Q: The target is an RTX toxin-activating lysine-acyltransferase from Alphaproteobacteria.

Target sequence: MSLEREVTASSRCLPVREQTAVLGGVLWLCQHSDLHLNIPVGLLVNRVAASIELNQFRYFEDDNGVPVGFCNWAYLSDELLQEALAGEFLFKTDYWRSGENLFFPEMLAPFGHLRRIVRDIRENIVPRNQRGWSVRGQILAGDEDKPVRVHRFRNN

Starting minibinder: MKKKMTKEELLDLIRNSSYEELKEFFKKVSDEDDDDADIFFEIFLENNTTPEAALGFFSDFVEFVD

The predicted pose of the binder on its target:
Amino acid sequence: MSLEREVTASSRCLPVREQTAVLGGVLWLCQHSDLHLNIPVGLLVNRVAASIELNQFRYFEDDNGVPVGFCNWAYLSDELLQEALAGEFLFKTDYWRSGENLFFPEMLAPFGHLRRIVRDIRENIVPRNQRGWSVRGQILAGDEDKPVRVHRFRNN
Amino acid sequence: MKKKMTKEELLDLIRNSSYEELKEFFKKVSDEDDDDADIFFEIFLENNTTPEAALGFFSDFVEFVD
């Protein structure tokens, strides 16, 4: 199984044709996730488009080219990290390279590939001993009103 | 060694467990440290509502005997 599309993090934005292909794959994944199926498309765009433009994402396909996963990250200033952890992440492209705090807004793995995707991220993206951040919601029945939950992890 | 169970036993567990009960089960079978287990479990809940997706996710952590 091929679970990778490597993109350099530094020099230039992804060509538009490639951006739209990845966006199409993200939409494909969303139809298989109850959480993502029911969110406004504008919110989805705000969570993924800048990362795709800036090449701060990993996109995973199986051996037949079917999308199986997507993960993105931002490098946030201290101020923007605090806003993201409070649930009010501002979705401008400039924000995604505003500092040094590693934040993961989106993880799509609706077919059970989560462990393999996280291993790839830990091996290739997160420096050793560096902290990463994400926020997660609760989607079990009757729990839609639970507050955003903050997760911190360290790549050992 | 991975815990052995049938696919229907897992699906029944998911169907009948509270959030906290299912989280504790996952922590036991994943043998991950608590931070990784918490993240994996939350992403599972966000992404996987079909039987096929749940079985795929748990296939890394349990051994299905059918």
């Amino acid at each position: 199984m091929s679970l990778e599309r490597e993109v350099t993090a530094s020099s230039r934005c992804l060509p538009v044709r490639e951006q739209t292909a990845v966006l199409g794959g993200v939409l494909w994944l969303c139809q298989h996730s109850d959480l993502h199926l029911n969110i406004p498309v504008g919110l989805l765009v705000n969570r993924v488009a800048a990362s795709i433009e800036l090449n701060q994402f990993r996109y995973f396909e199986d051996d037949n080219g079917v999308p199986v996963g997507f993960c993105n990250w931002a490098y946030l200033s201290d101020e923007l990290l605090q806003e993201a952890l409070a649930g009010e992440f501002l979705f401008k492209t400039d924000y995604w390279r505003s500092g040094e705090n590693l934040f993961f807004p989106e993880m799509l793995a609706p077919f059970g590939h989560l462990r393999r995707i996280v291993r790839d991220i830990r091996e290739n993206i997160v420096p050793r001993n560096q902290r990463g951040w994400s926020v997660r919601g609760q989607i079990l029945a009757g729990d839609e009103d639970k507050p955003v939950r903050v997760h911190r992890f360290r790549n050992n | 060694m991975k815990k052995k169970m049938t696919k229907e036993e897992l699906l029944d567990l998911i169907r009948n467990s509270s959030y906290e009960e299912l989280k504790e089960f996952f922590k036991k079978v994943s043998d991950e440290d608590d931070d990784d287990a918490d993240i994996f479990f939350e992403i599972f809940l966000e992404n996987n509502t079909t039987p096929e997706a749940a079985l795929g996710f748990f296939s890394d952590f349990v051994e299905f005997v059918d």

A: Every structure and outcome here is a computed prediction, and none has been confirmed by experiment.

Q: What does the first round's swap, N47I, do to the binder?

A: It ranks lower than the starting design. The binder's Asn47, on helix 3, hydrogen-bonds to the backbone of the target's Met107 and Ala109 and rests against Leu108 and Ala109. Isoleucine has no polar group to make those bonds, which may explain the drop, though the variant cannot be placed reliably on the target.

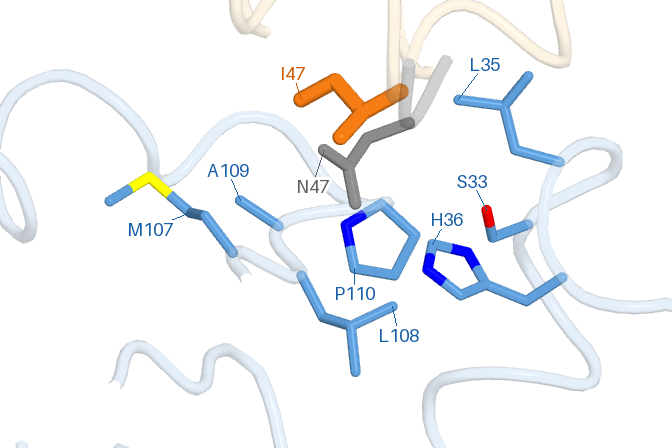
N47I beside the target's Met107, Leu108 and Ala109, with the old side chain gray, the new one orange and target residues blue. In every panel, a dashed line is a polar contact in that particular model; the discussion ignores those that don't recur across predictions.

Q: And N47F, at the same position?

A: This is also predicted to bind worse, again with an uncertain placement. A phenyl ring offers more surface, but it cannot replace the amide's hydrogen bonds to the target's backbone. The starting design remains the parent sequence.

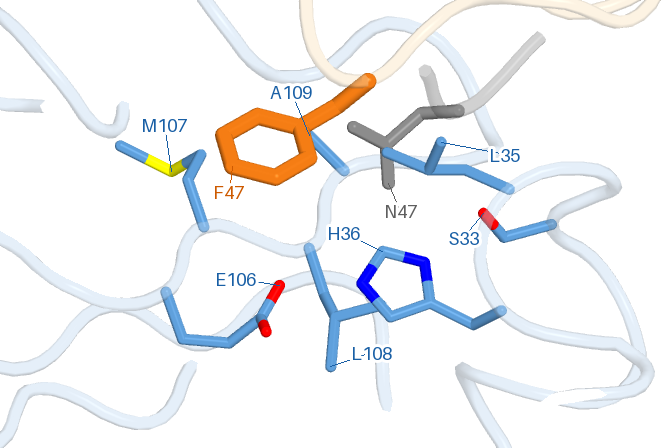
N47F with the target's Met107, Leu108 and Ala109.

Q: What about F61Y, on helix 4?

A: It ranks far higher and becomes the parent sequence. Both rings lie against the target's Arg115, a favorable partner for aromatic side chains. Elsewhere, the binder's Asp31 gains a salt bridge to Arg115 and its Asp36 a hydrogen bond to the target's His151. Its Glu46 trades a bond with the target's Ser33 for one with Leu35, and its Asn47 lets go of Met107 and Leu108. The hydroxyl may suit this polar setting, but it has no identified partner, so the size of the gain is not fully explained.

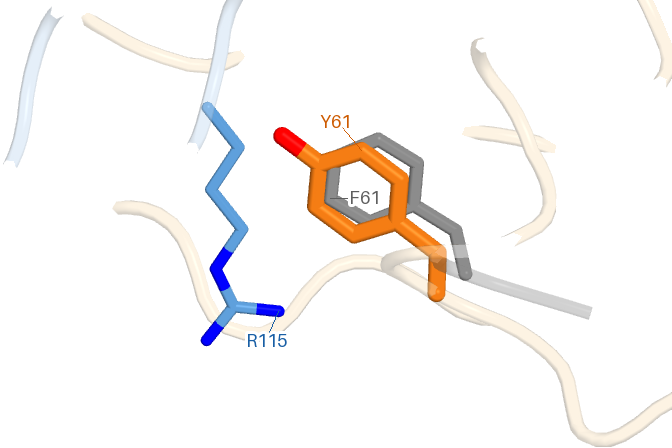
F61Y next to the target's Arg115.

Q: How does E42V fare?

A: The predicted effect is strongly negative. The binder's Glu42, on helix 3, forms a salt bridge with the target's Arg149. Valine removes the charge and adds a branch near the backbone, which helices tend to dislike. With no trustworthy model of the bound variant, the cause stays open.

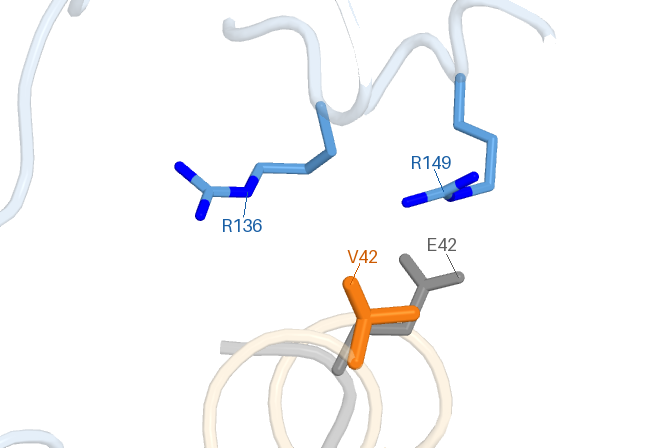
E42V laid onto the earlier design's pose, with the target's Arg136 and Arg149.

Q: What happens with F40W?

A: It is predicted to diminish binding sharply. The binder's Phe40, also on helix 3, sits against the target's Leu114 and Val118. Tryptophan is hydrophobic too, so its extra bulk is the likelier problem on this patch, although its position is too uncertain to show a clash.

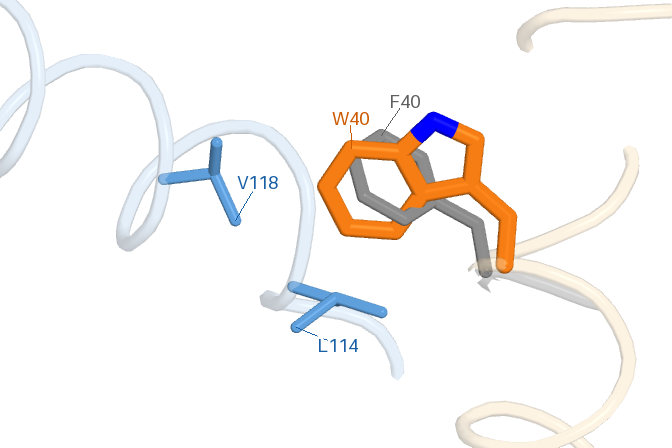
F40W with the target's Leu114 and Val118.

Q: Further along that helix, what does E46L do?

A: The variant ranks far lower. The binder's Glu46 touches the target's Leu35, shares a backbone hydrogen bond with it, and forms a salt bridge with Arg136. Leucine could in principle keep the contacts with Leu35, but it cannot pair with the arginine. That loss is a plausible cause, though no dependable binding arrangement emerges.

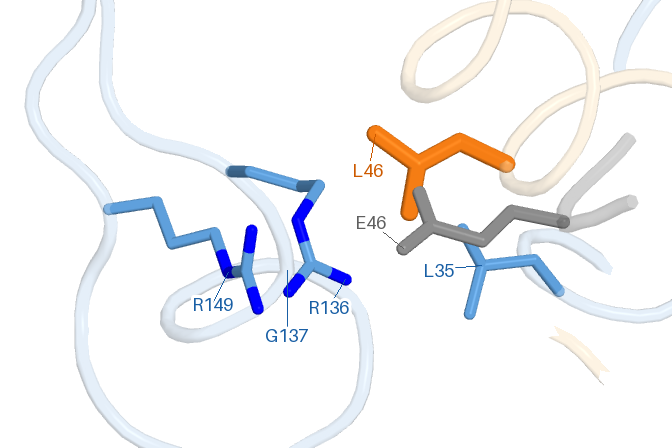
E46L near the target's Leu35, Arg136 and Arg149.

Q: And reversing a charge with D60K?

A: That is predicted to be very damaging. The binder's Asp60, on helix 4, touches the target's Arg115, makes a backbone hydrogen bond there, and forms a salt bridge with Arg116. Lysine would bring a positive charge to both arginines, so repulsion is a reasonable inference. Where this variant would sit is unclear.

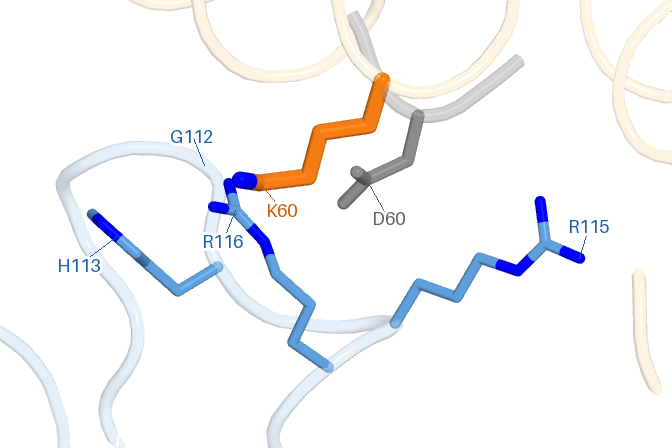
D60K laid onto the earlier design's pose, with the target's Arg115 and Arg116.

Q: What does the next round, E42D, give?

A: It ranks lower, so the parent sequence still carries only F61Y. The shorter acid keeps the salt bridge to the target's Arg149, touches Arg136 and hydrogen-bonds to His151. The binder's Asn47 also regains the target's Met107 and Leu108. However, the binder's Asp36 loses its bond to His151, and its Glu46 and Asn47 lose backbone bonds to the target's Leu35 and Asp34. These shifts may outweigh the gains, but the contacts don't settle it.

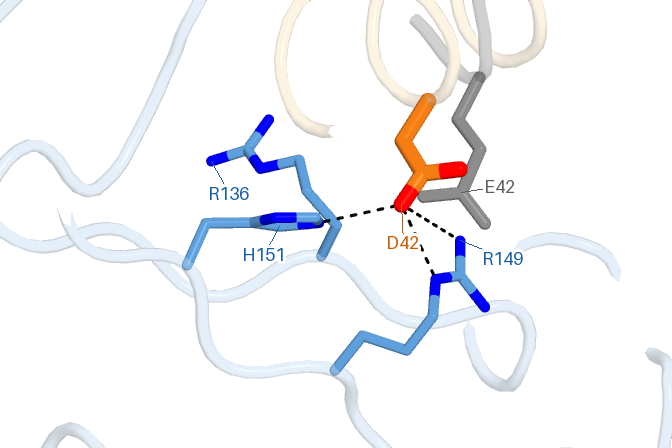
E42D with the target's Arg136, Arg149 and His151.

Q: How about G56N, on helix 4?

A: This swap is predicted to boost binding, and it joins the parent sequence. The binder's Gly56 only grazes the target's Phe111, Gly112 and Arg116. Asparagine reaches across, resting on Gly112 and hydrogen-bonding to Arg116 and the backbone of Phe111. Nearby, the binder's Ala53 gains contact with Phe111, and its Phe57 with Gly112 and Leu114. The amide seems to fill a gap and secure the helix against this target loop.

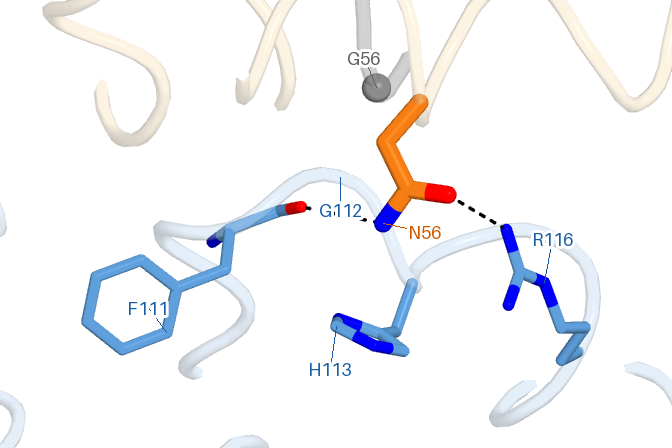
G56N with the target's Phe111, Gly112 and Arg116.

Q: What is the effect of Y61D?

A: It is predicted to bind worse. Aspartate replaces the ring's contact with the target's Arg115 by a salt bridge. A few contacts appear elsewhere, but the binder's Ile43 loses the target's Met107, and its Asn56 loses the bond to Arg116. The binder's Asp31 and Glu32 already offer acids to Arg115, so another may be worth less than tyrosine's broad face.

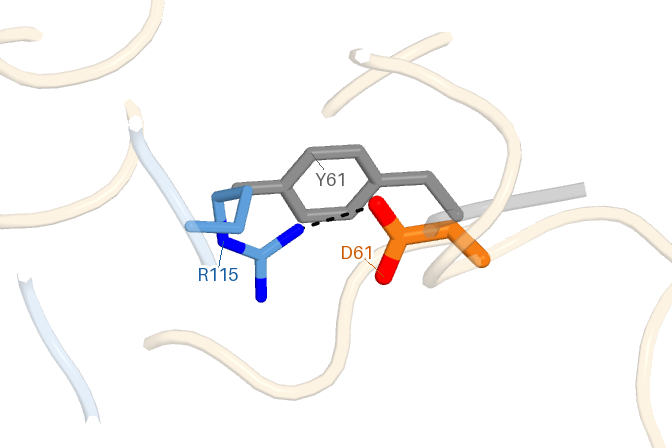
Y61D beside the target's Arg115.

Q: And A53W?

A: The design ranks far lower. The binder's Ala53, on helix 4, puts just a methyl group against the target's Phe111. There may be no room for tryptophan so close to that loop, although the modelled complex is too uncertain to confirm crowding.

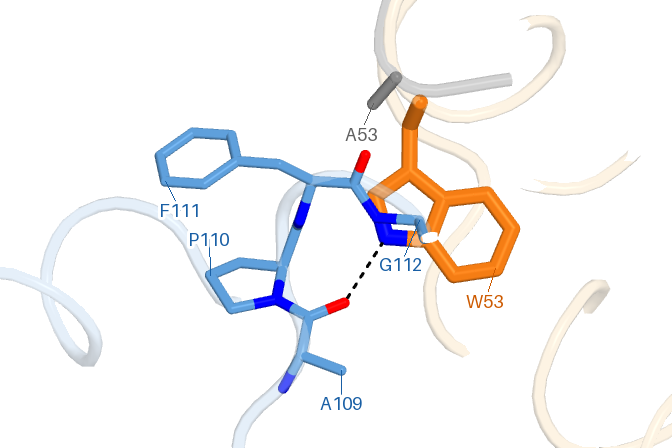
A53W with the target's Pro110, Phe111 and Gly112.

Q: What comes of F57H, on the same helix?

A: Its predicted effect is strongly negative. Histidine touches the target's Gly112 and Leu114, just as the binder's Phe57 does, but it is smaller and more polar. The binder's Phe40 loses Leu114 and picks up the target's Arg122, while its Glu46 loses the backbone bond to the target's Leu35. The hydrophobic cluster around Leu114 appears to need a nonpolar ring here.

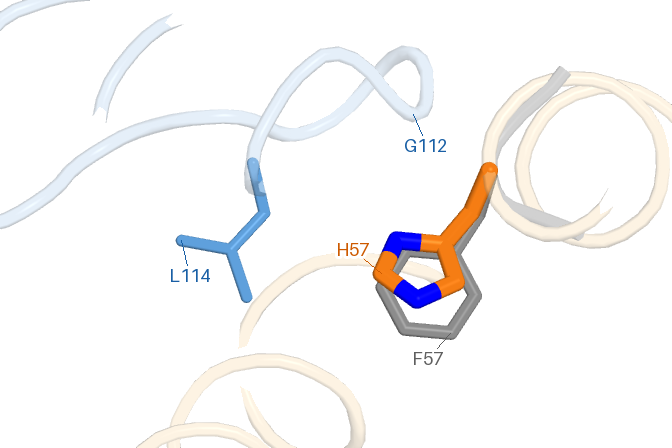
F57H with the target's Gly112 and Leu114.

Q: Back at position 60, how does D60S compare?

A: It ranks lower than the parent sequence. Serine keeps the contact and backbone hydrogen bond with the target's Arg115, but the salt bridge to Arg116 goes, as does the bond from the binder's Asn56 to that arginine. A neutral residue costs less here than lysine does in its round, which suggests that the negative charge matters.

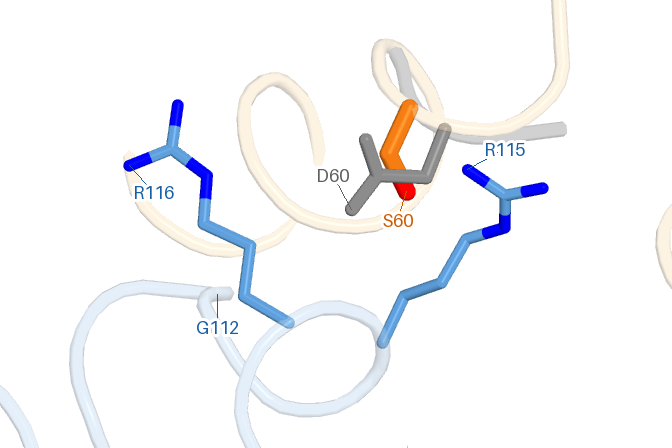
D60S with the target's Arg115 and Arg116.

Q: What does E46P do?

A: It is predicted to bind far worse. In this parent sequence, the binder's Glu46 has backbone hydrogen bonds with the target's Asp34 and Leu35, plus its salt bridge to Arg136. Proline makes no lasting contact, and the binder docks differently. Like leucine, it lacks the acid, and it may also distort the end of helix 3.

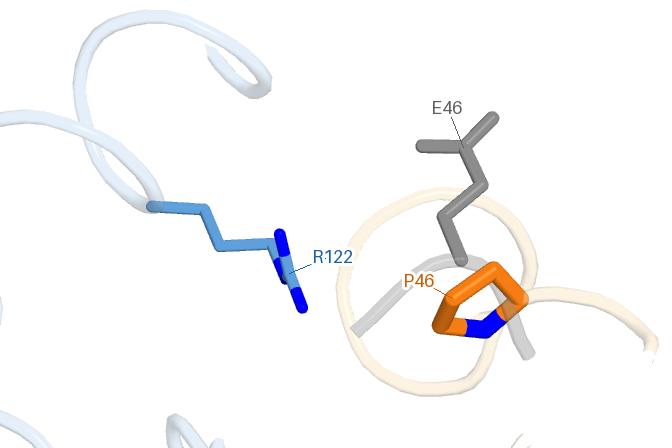
E46P with the old binder laid onto the new pose, showing the target's Arg122.

Q: And N47Q?

A: This one is predicted to be advantageous, and it is carried forward. The binder's Asn47 touches the target's Ala109 and Pro110 and bonds to the backbone of Ala109. Glutamine keeps that bond, adds one to the backbone of Met107, and rests against Ser33, His36 and Pro110. Its own backbone bonds with the target's Asp34. The binder's Ile43 loses the target's Met107 and its Phe57 loses Gly112, but the longer reach seems to compensate. Unlike isoleucine or phenylalanine, glutamine adds size while keeping the amide.

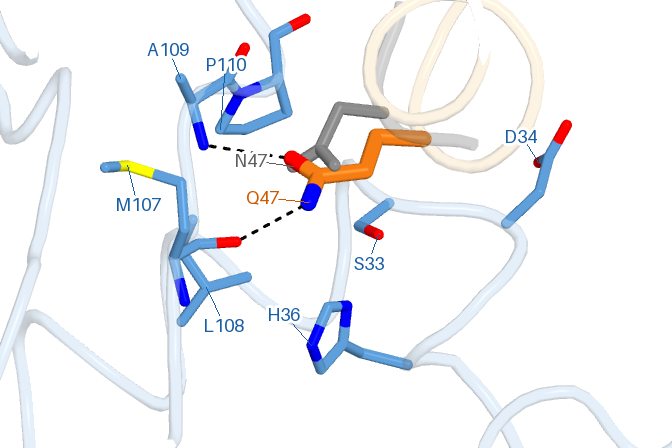
N47Q with the target's Ser33, Asp34, His36, Met107, Ala109 and Pro110.

Q: What does E42D do in this parent sequence?

A: The ranking is about the same, and the swap is not kept. Either acid forms salt bridges with the target's Arg136 and Arg149. The same swap ranks lower before Asn56 and Gln47 are in the binder, so its effect appears to depend on the rest of the interface.

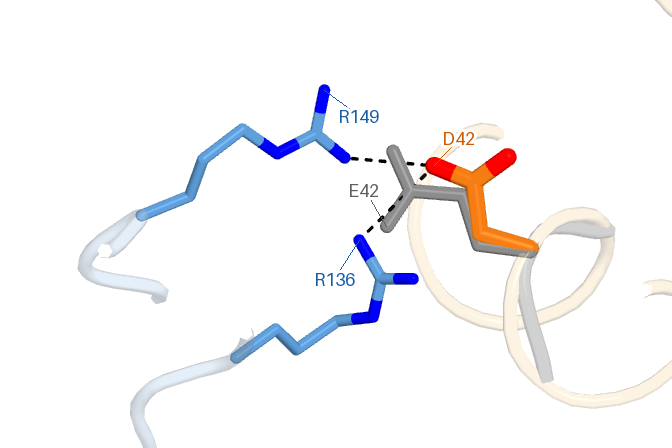
E42D with the target's Arg136 and Arg149.

Q: And removing that acid with E42A?

A: It is predicted to be tolerated, with no real change, so the parent sequence keeps Glu42. Alanine gives up the salt bridges and has no stable contact with the target. The binder's Asn48 and Thr49 gain hydrogen bonds to the target's Ala109 and Asp34, while its Gln47 loses contacts with Asp34 and Pro110. The charge therefore looks dispensable here. Valine's large penalty may reflect its shape or the earlier parent sequence.

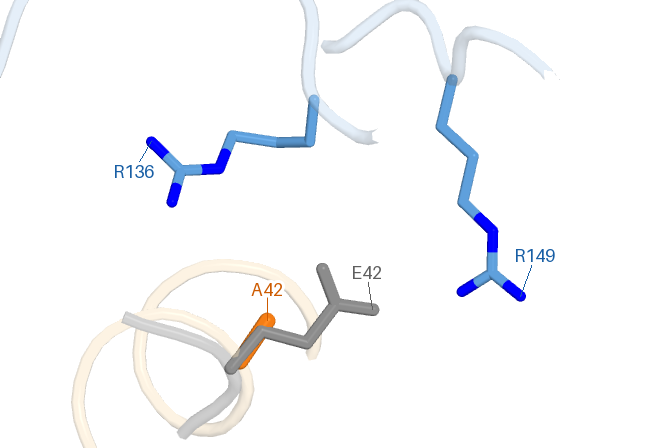
E42A near the target's Arg136 and Arg149.

Q: What about E32W, in the loop before helix 3?

A: The predicted effect is neutral, and the swap is not adopted. The binder's Glu32 forms a salt bridge with the target's Arg115, whereas tryptophan lies against Arg115 and Val118. The added surface seems roughly to offset the lost charge pairing.

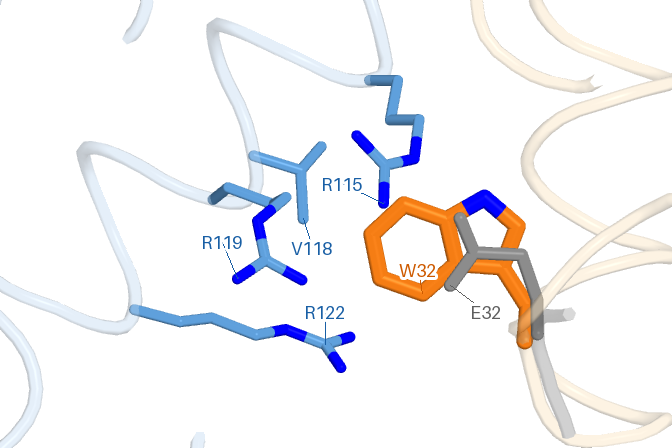
E32W with the target's Arg115 and Val118.

Q: Which design ranks highest overall?

A: The one carrying F61Y, G56N and N47Q. It ranks far higher than the start, and its interface is predicted with confidence.

Final minibinder: MKKKMTKEELLDLIRNSSYEELKEFFKKVSDEDDDDADIFFEIFLEQNTTPEAALNFFSDYVEFVD

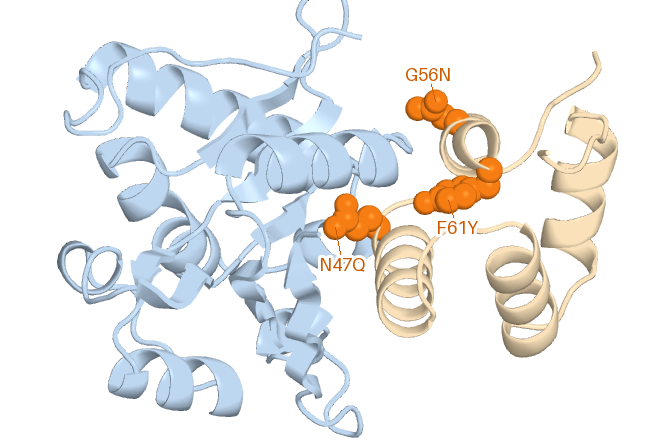
The whole final complex, with the target pale blue, the binder pale orange and the side chains that differ from the start as orange spheres.

Q: What does this target want from a binder?

A: The predictions favor a hydrophobic center ringed by acids and amides, carried mainly by helices 3 and 4. The binder's Phe40, Ile43 and Phe57 cover the target's Leu114, with phenylalanine preferred to tryptophan at 40 and to histidine at 57. Binder position 53 favors small alanine over tryptophan beside the target's Phe111.

The binder's Gln47 and Asn56 supply amides that hydrogen-bond to the target's backbone between Met107 and Phe111. Its Glu46 and Asp60 supply acids for the target's Arg136 and Arg116, while position 61 does best with tyrosine against Arg115. Salt bridges are not equally valuable, since those at binder positions 32 and 42 can each be given up in the final design at little predicted cost.

The predictions argue against large hydrophobic residues at binder position 47, leucine or proline at 46, valine at 42, aspartate at 61, and losing the acid at 60, especially for a positive charge.